# Substitutions in a minibinder against a DUF192 protein

The target is a DUF192 domain-containing protein from Pseudidiomarina.

Target sequence: MAAMRLPTLFIAGFALTFFTEVSAQSNLETTQLCVGDHAQVITAEVADTLTTRARGLMQRESLQPHHGMLFRYDSVRPGHNGFWMYQTLIPLDIAFIDSNHRIVRIMQMQPCTSIDPANCPSYRPGKEYQSALEMDFGYFQDVGIAVGDTLREAKNGSCAGTE

Starting binder: DLIEKAKKIFREFLEENGVDVDDVKFTKVKNDEGTFYMATVYDEDGFPIILFISEEDVKSDPKVDFDNFR

Backbone model:
Amino acid sequence: MAAMRLPTLFIAGFALTFFTEVSAQSNLETTQLCVGDHAQVITAEVADTLTTRARGLMQRESLQPHHGMLFRYDSVRPGHNGFWMYQTLIPLDIAFIDSNHRIVRIMQMQPCTSIDPANCPSYRPGKEYQSALEMDFGYFQDVGIAVGDTLREAKNGSCAGTE
Amino acid sequence: DLIEKAKKIFREFLEENGVDVDDVKFTKVKNDEGTFYMATVYDEDGFPIILFISEEDVKSDPKVDFDNFR
Repeated sequence: MAAMRLPTLFIAGFALTFFTEVSAQSNLETTQLCVGDHAQVITAEVADTLTTRARGLMQRESLQPHHGMLFRYDSVRPGHNGFWMYQTLIPLDIAFIDSNHRIVRIMQMQPCTSIDPANCPSYRPGKEYQSALEMDFGYFQDVGIAVGDTLREAKNGSCAGTE
Repeated sequence: DLIEKAKKIFREFLEENGVDVDDVKFTKVKNDEGTFYMATVYDEDGFPIILFISEEDVKSDPKVDFDNFR
């Protein structure tokens, strides 16, 4: 009996216009990393510009096993400068790494899907750093990576060599 | 005034990093940590670049590093 009130409702049609236009894919170069004495190779996309760091892992629905993102800075950052999870859909772990390539802090981070970015919390390491490695939530504990471990590039795709 | 000083700081930083500043949006934000200024610009793929600077840092001729910068 109310059919003539709703036949022109386009509302469902508008939702289709943006499904394919947002890409979470990245064309960043990757690097292969080793941590401490662990044999597991980490493959990380490298974010080393303002734009690539700002995008980070936004909109990613998953990561491949042992894949993450290495954030690099040209200068040391103070410990009160943090990371956030604005538009980040998956929970992540972050390792903050000092200028001597040593992990100084590991933090666990939750997704933030707030429309207002000011509502997204900052994760501040409280120690100086010059790079950060983001991995899937729980990754560092699962592998046994801890504060004090040293990050380096893999040699010939392997962590089995000398440091 | 402080907002105009913050805008200048943001534009200079964005320009130094090769980001087009023509469409940057500026907002003043207040929360339980204090007063901040926020700049928002979108890259070519529609992803946001968002910078925060505290009002205290604006007053002290701040460092190039911004809070919540990923």

All structures and binding effects here are model predictions, so experiments might show something different.

## Isoleucine 49 to tyrosine, isoleucine 50 to methionine, asparagine 68 to glutamate

The template, meaning the best design so far, is initially the starting binder. Its Ile49 rests on target Leu50, Thr51 and Ala54, its Ile50 on Trp84, Tyr86 and Pro117, and its Asn68 hydrogen-bonds to Ser122. Is this variant a predicted gain or loss for binding?

Seemingly a large loss. No reliable pose emerges, so the cause is unclear.

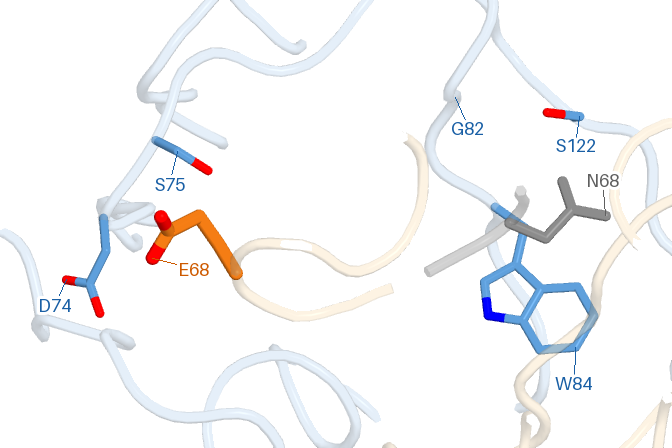
Asparagine 68 to glutamate, overlaid on the template's pose near target Ser122, with the old side chain gray, the new orange and target residues blue. In every panel, a dashed line is a polar contact in that particular model; the description keeps to bonds found in a majority of the models.

## Proline 48 to leucine, aspartate 65 to leucine, arginine 70 to glutamine

Binder Pro48 lies against target Met58, Tyr86 and Gln87, while binder Asp65 only grazes the surface. The binder's terminal Arg70 touches target Phe71 and Phe83, hydrogen-bonds to Thr88 and the Trp84 backbone, and pairs with Glu134. Is an improvement predicted?

No, a large step backward. The variant cannot be placed confidently, and losing Arg70's network is one possible cause.

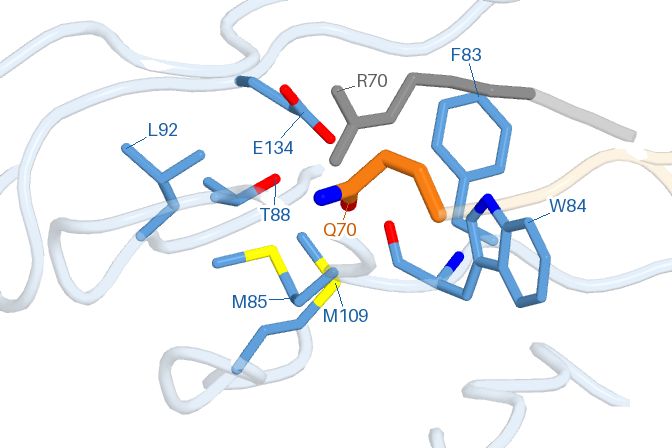
Arginine 70 to glutamine, overlaid on the template's pose near target Trp84, Thr88 and Glu134.

## Isoleucine 49 to tyrosine, aspartate 67 to glutamate, asparagine 68 to valine

Binder Ile49 meets a target helix, while binder loop residues Asp67 and Asn68 engage target Arg124 and Ser122. True or false: predicted binding falls below the template's.

True, far below, with no dependable pose. Tyrosine may crowd the helix, but neither variant containing it isolates that effect.

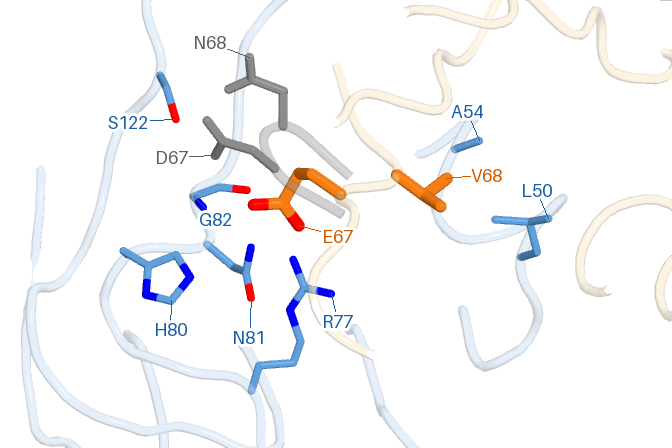
Aspartate 67 to glutamate and asparagine 68 to valine, overlaid on the template's pose, with target Arg77 and Ser122.

## Asparagine 17 to tyrosine

Asn17, in the binder's first helix, leans on target Leu50. Should we expect a gain or a loss?

Seemingly a large loss. The pose becomes uncertain, perhaps because the ring is too bulky here.

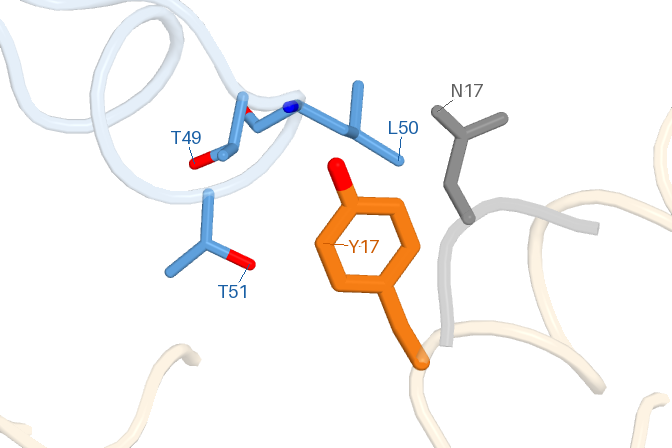
Asparagine 17 to tyrosine, overlaid on the template's pose near target Leu50.

## Proline 48 to glycine

Pro48, on the binder's third strand, nestles against target Met58, Tyr86 and Gln87. Is this variant predicted to improve on the template?

No, it falls far behind and has no convincing pose. Glycine removes the ring and frees the backbone, probably costing both packing and rigidity.

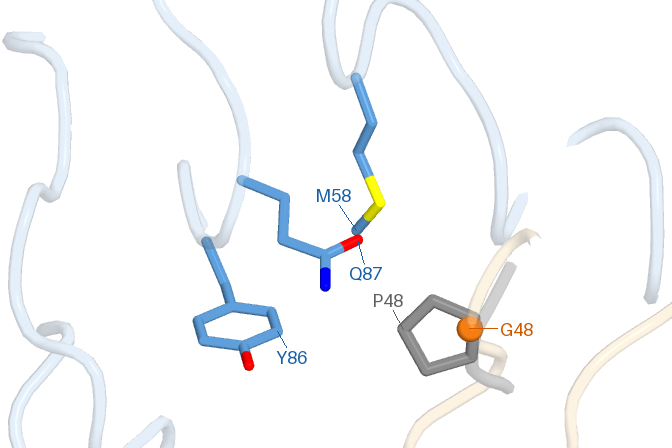
Proline 48 to glycine, beside target Met58, Tyr86 and Gln87.

## Leucine 14 to proline, phenylalanine 47 to asparagine, arginine 70 to glycine

Binder Leu14 brushes target Leu50, binder Phe47 covers target Arg55, Met58 and Gln59, and binder Arg70 holds its network around target Trp84. True or false: modelled binding weakens.

True, greatly. No trustworthy pose remains. Proline may disrupt the binder's helix, and the other substitutions remove large contact surfaces, so any could contribute.

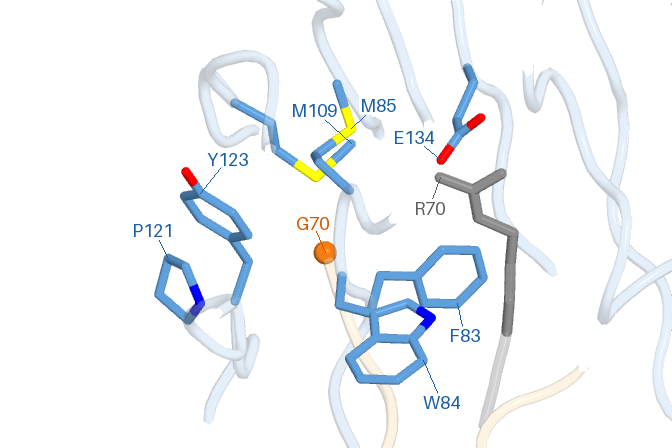
Arginine 70 to glycine, overlaid on the template's pose near target Phe83, Trp84 and Glu134.

## Proline 48 to histidine

A larger ring replaces binder Pro48 beside target Met58, Tyr86 and Gln87. Is that a predicted gain or loss?

Seemingly a large loss, leaving the placement unresolved. Smaller and larger replacements both suffer, suggesting that proline's particular shape matters.

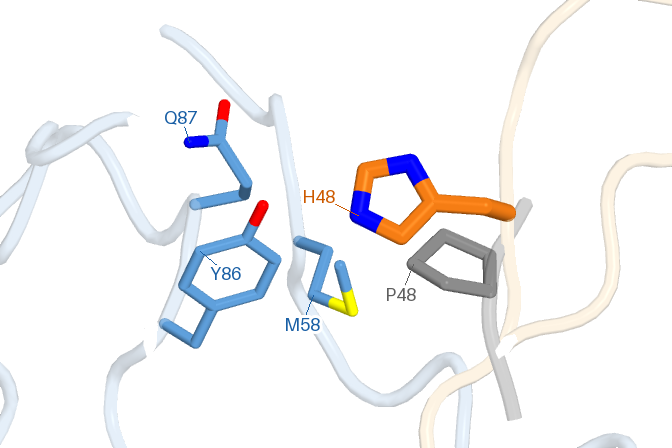
Proline 48 to histidine, beside target Met58, Tyr86 and Gln87.

## Phenylalanine 47 to glutamate

Binder Phe47 lies across target Arg55, Met58 and Gln59. Does an acid here improve predicted binding?

No, it is a large step backward, with no reliable pose. Glutamate could in principle pair with target Arg55, but aromatic packing appears more valuable.

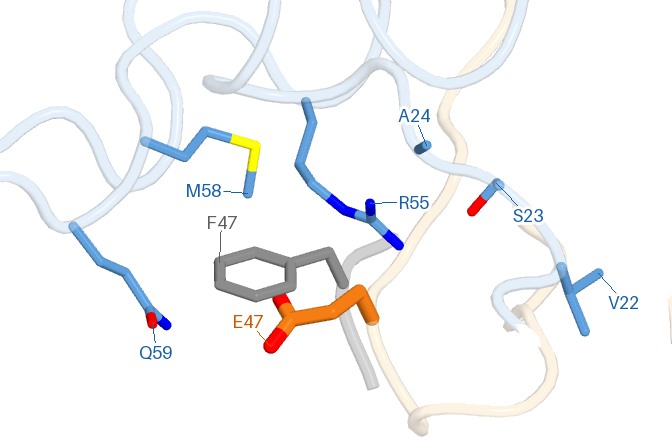
Phenylalanine 47 to glutamate, beside target Arg55, Met58 and Gln59.

## Leucine 14 to phenylalanine, phenylalanine 47 to tryptophan, phenylalanine 52 to alanine

Binder Leu14 skims target Leu50, while binder Phe47 and Phe52 rest on the target's Arg55 patch and Trp84 respectively. True or false: this variant is expected to bind less well.

True, much less well. Binder Phe14 reaches target Leu50 and binder Trp47 keeps its patch, but binder Ala52 loses target Trp84. That lost packing may matter, as may tryptophan's bulk.

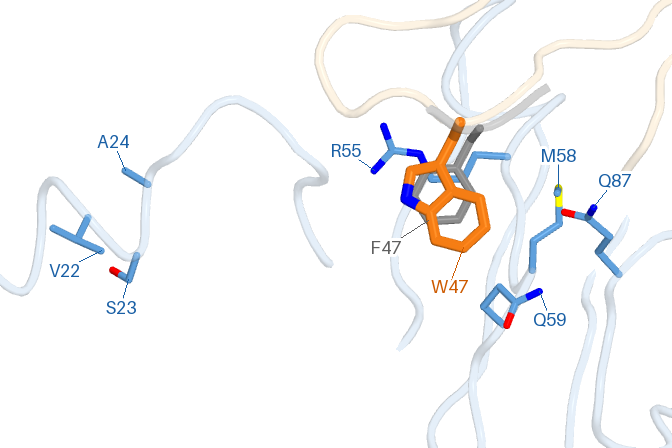
Phenylalanine 47 to tryptophan, beside target Arg55, Met58 and Gln59.

## Glutamate 33 to glutamine, aspartate 65 to glutamate, arginine 70 to asparagine

Binder Glu33 pairs with target Arg124, binder Asp65 skims a target loop, and binder Arg70 reaches target Phe71, Phe83 and Glu134. Is a gain or a loss predicted?

Seemingly a loss. Binder Glu65 gains a salt bridge to target Arg77, and binder Asn70 hydrogen-bonds to target Trp84 and Thr88. These apparently cannot replace arginine's packing and the salt bridges lost at positions 33 and 70.

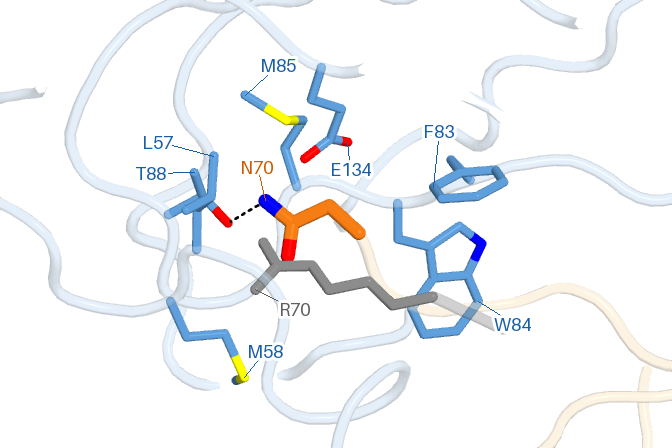
Arginine 70 to asparagine near target Trp84 and Thr88, with the template overlaid on the new pose.

## Aspartate 65 to lysine

Binder Asp65 lightly touches the target loop around Arg77 and Asn81. Is reversing its charge a predicted improvement?

No, the two are roughly equal, and the template stays. Lysine merely brushes target Asn81, suggesting that this position contributes little.

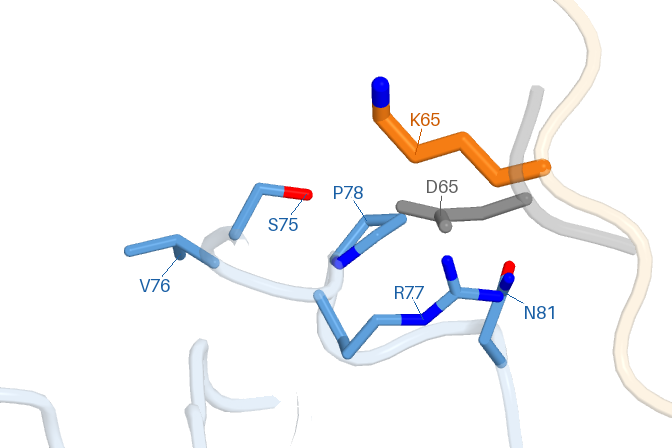
Aspartate 65 to lysine, near target Arg77 and Asn81.

## Aspartate 43 to methionine, isoleucine 50 to lysine, leucine 51 to valine

Binder Asp43 pairs with target Arg55, binder Ile50 meets target Trp84, Tyr86 and Pro117, and binder Leu51 grazes target Leu50. True or false: computed binding declines.

True, sharply, and no credible pose results. Removing a salt bridge and placing a charge among hydrophobic rings are both plausible causes.

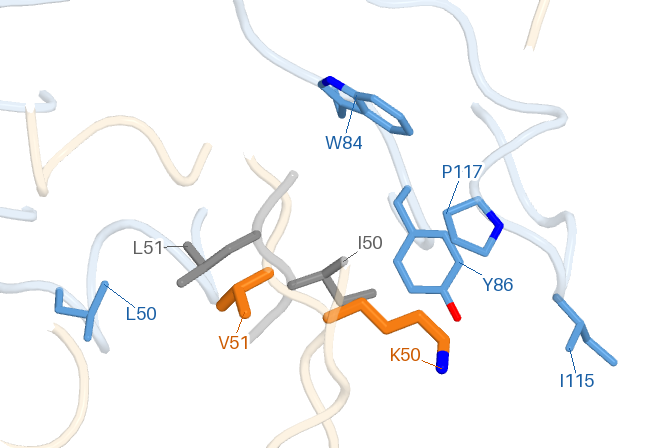
Isoleucine 50 to lysine and leucine 51 to valine, with target Leu50, Trp84 and Tyr86.

## Valine 29 to arginine

Val29, on the binder's first strand, touches target Ala118. Is this substitution a predicted gain or loss?

Seemingly a gain, and the variant becomes the template. Arg29 forms a salt bridge with target Asp116, which probably outweighs the one lost between binder Glu33 and target Arg124.

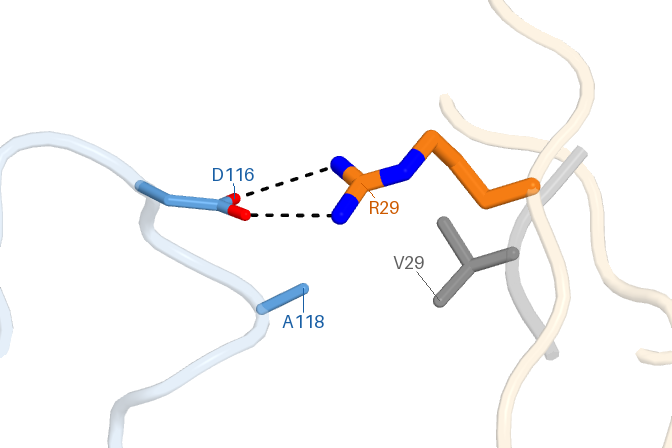
Valine 29 to arginine, beside target Asp116 and Ala118.

## Asparagine 17 to glutamate

Binder Asn17 still rests on target Leu50. Is this variant expected to beat the new template?

No, it is a step backward. Glu17 keeps the contact, so contacts alone do not explain the decline. A charge may be unwelcome beside leucine.

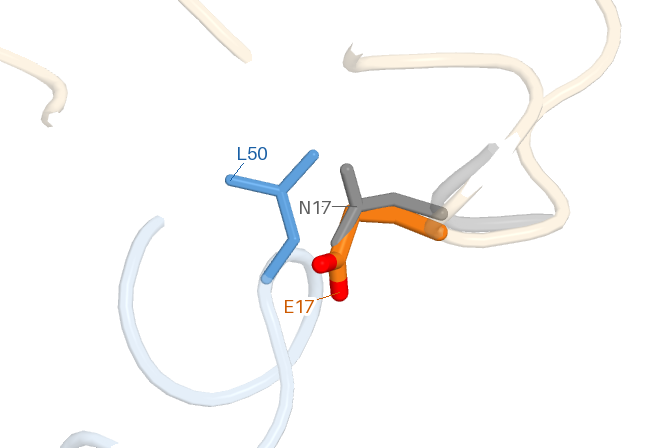
Asparagine 17 to glutamate, beside target Leu50.

## Asparagine 31 to arginine, phenylalanine 47 to tyrosine, phenylalanine 69 to proline

Binder Asn31 has no lasting target contact, binder Phe47 covers the target's Arg55 patch, and the backbone of binder Phe69 hydrogen-bonds to target Trp84. True or false: predicted binding weakens.

False, it improves, and all three substitutions enter the template. Arg31 pairs with target Asp116 and hydrogen-bonds to Asn119 and the Ala118 backbone. Binder Tyr47 preserves the aromatic packing and Pro69 settles against target Trp84, although binder Arg70 loses its bridge to target Glu134. Arg31's network is a plausible cause, but it is not tested alone.

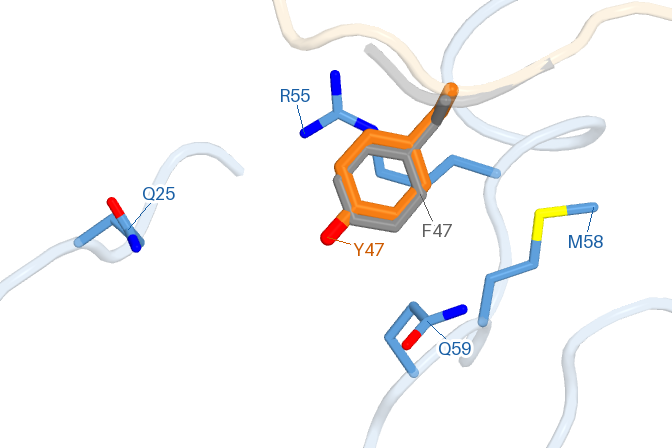
Phenylalanine 47 to tyrosine, beside target Arg55, Met58 and Gln59.

## Methionine 38 to glutamine

In this template, Met38 on the second strand scarcely reaches target Pro117. Should we expect a gain or a loss?

Seemingly neither, so the template stays. Binder Phe52 picks up target Pro117, while the glutamine remains marginal, which may explain the tolerance.

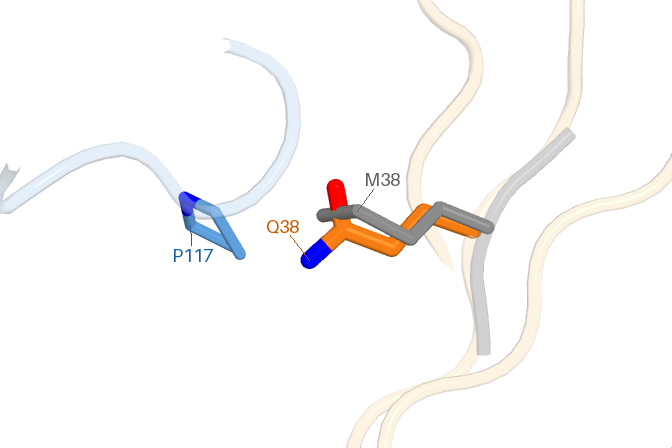
Methionine 38 to glutamine, near target Pro117.

## Phenylalanine 13 to tyrosine, arginine 29 to valine, aspartate 43 to glutamate

Binder Phe13 contacts target Leu50, binder Arg29 pairs with target Asp116, and binder Asp43 engages target Thr51 and Arg55. Is an improvement predicted?

No, a step backward. Binder Tyr13 and Glu43 keep target Leu50 and Arg55 respectively, but binder Val29 returns to target Ala118, and binder Arg31 loses target Asp116 and Asn119. Giving up both bridges to Asp116 probably contributes.

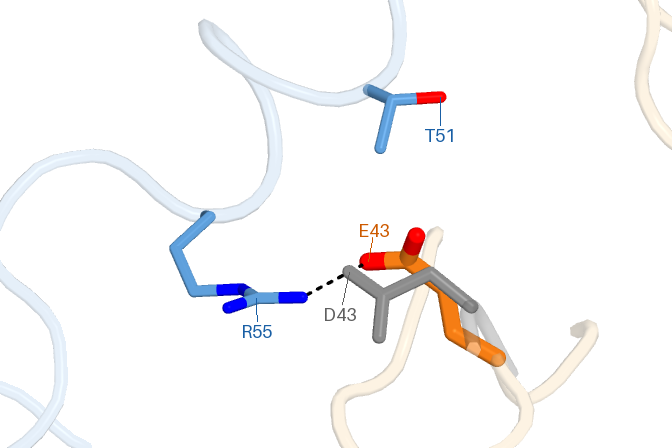
Aspartate 43 to glutamate, beside target Thr51 and Arg55.

## Tyrosine 47 to arginine

Binder Tyr47 spans target Arg55, Met58 and Gln59. True or false: the variant is predicted to bind less well than the template.

True, far less well. Of that patch, Arg47 keeps only Arg55, bringing like charges together, and binder Arg31 loses target Asp116 and Asn119. Since glutamate also fares badly here, losing the ring probably matters alongside repulsion.

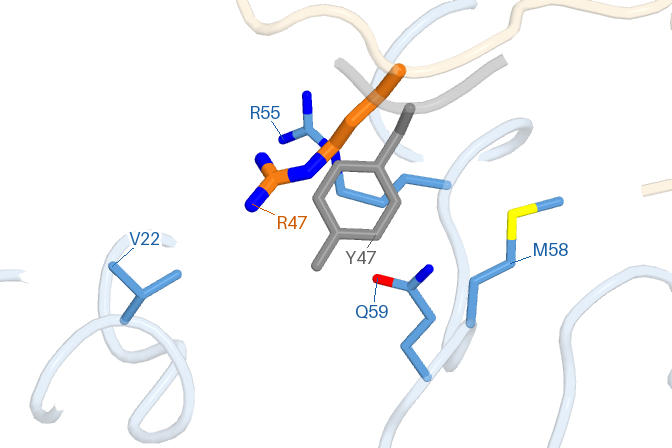
Tyrosine 47 to arginine, beside target Arg55, Met58 and Gln59.

## What this target wants from a binder

The best design by predicted binding carries valine 29 to arginine, asparagine 31 to arginine, phenylalanine 47 to tyrosine and phenylalanine 69 to proline.

Final binder: DLIEKAKKIFREFLEENGVDVDDVKFTKRKRDEGTFYMATVYDEDGYPIILFISEEDVKSDPKVDFDNPR

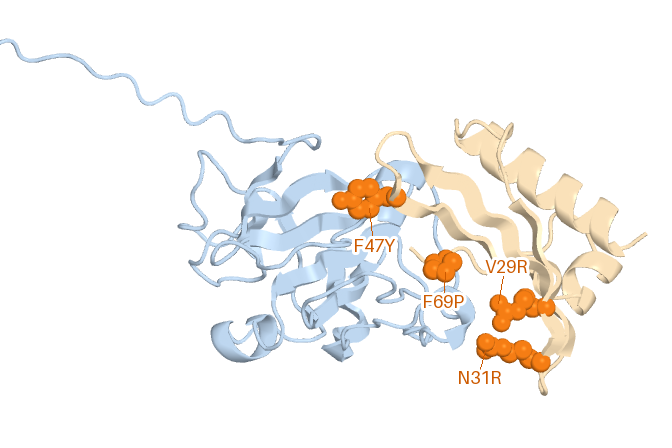
The final complex, with the target pale blue, the binder pale orange and substituted side chains as orange spheres.

The predictions favor a largely hydrophobic third strand on the binder: phenylalanine or tyrosine at 47, proline at 48, and Ile49, Ile50 and Phe52, though these last three change only in combinations. This strand covers the target's Leu50 helix, Met58, Trp84 and Tyr86.

Around it, they favor binder arginines at 29 and probably 31 facing target Asp116. The best design also keeps acids at 43 and 45 beside target Arg55, and Arg70 reaching target Phe71 and Phe83. Binder positions 38 and 65 tolerate the single substitutions tried. The predictions argue against charge at 47, replacing Pro48, tyrosine or glutamate at 17 and, less certainly, shortening Arg70.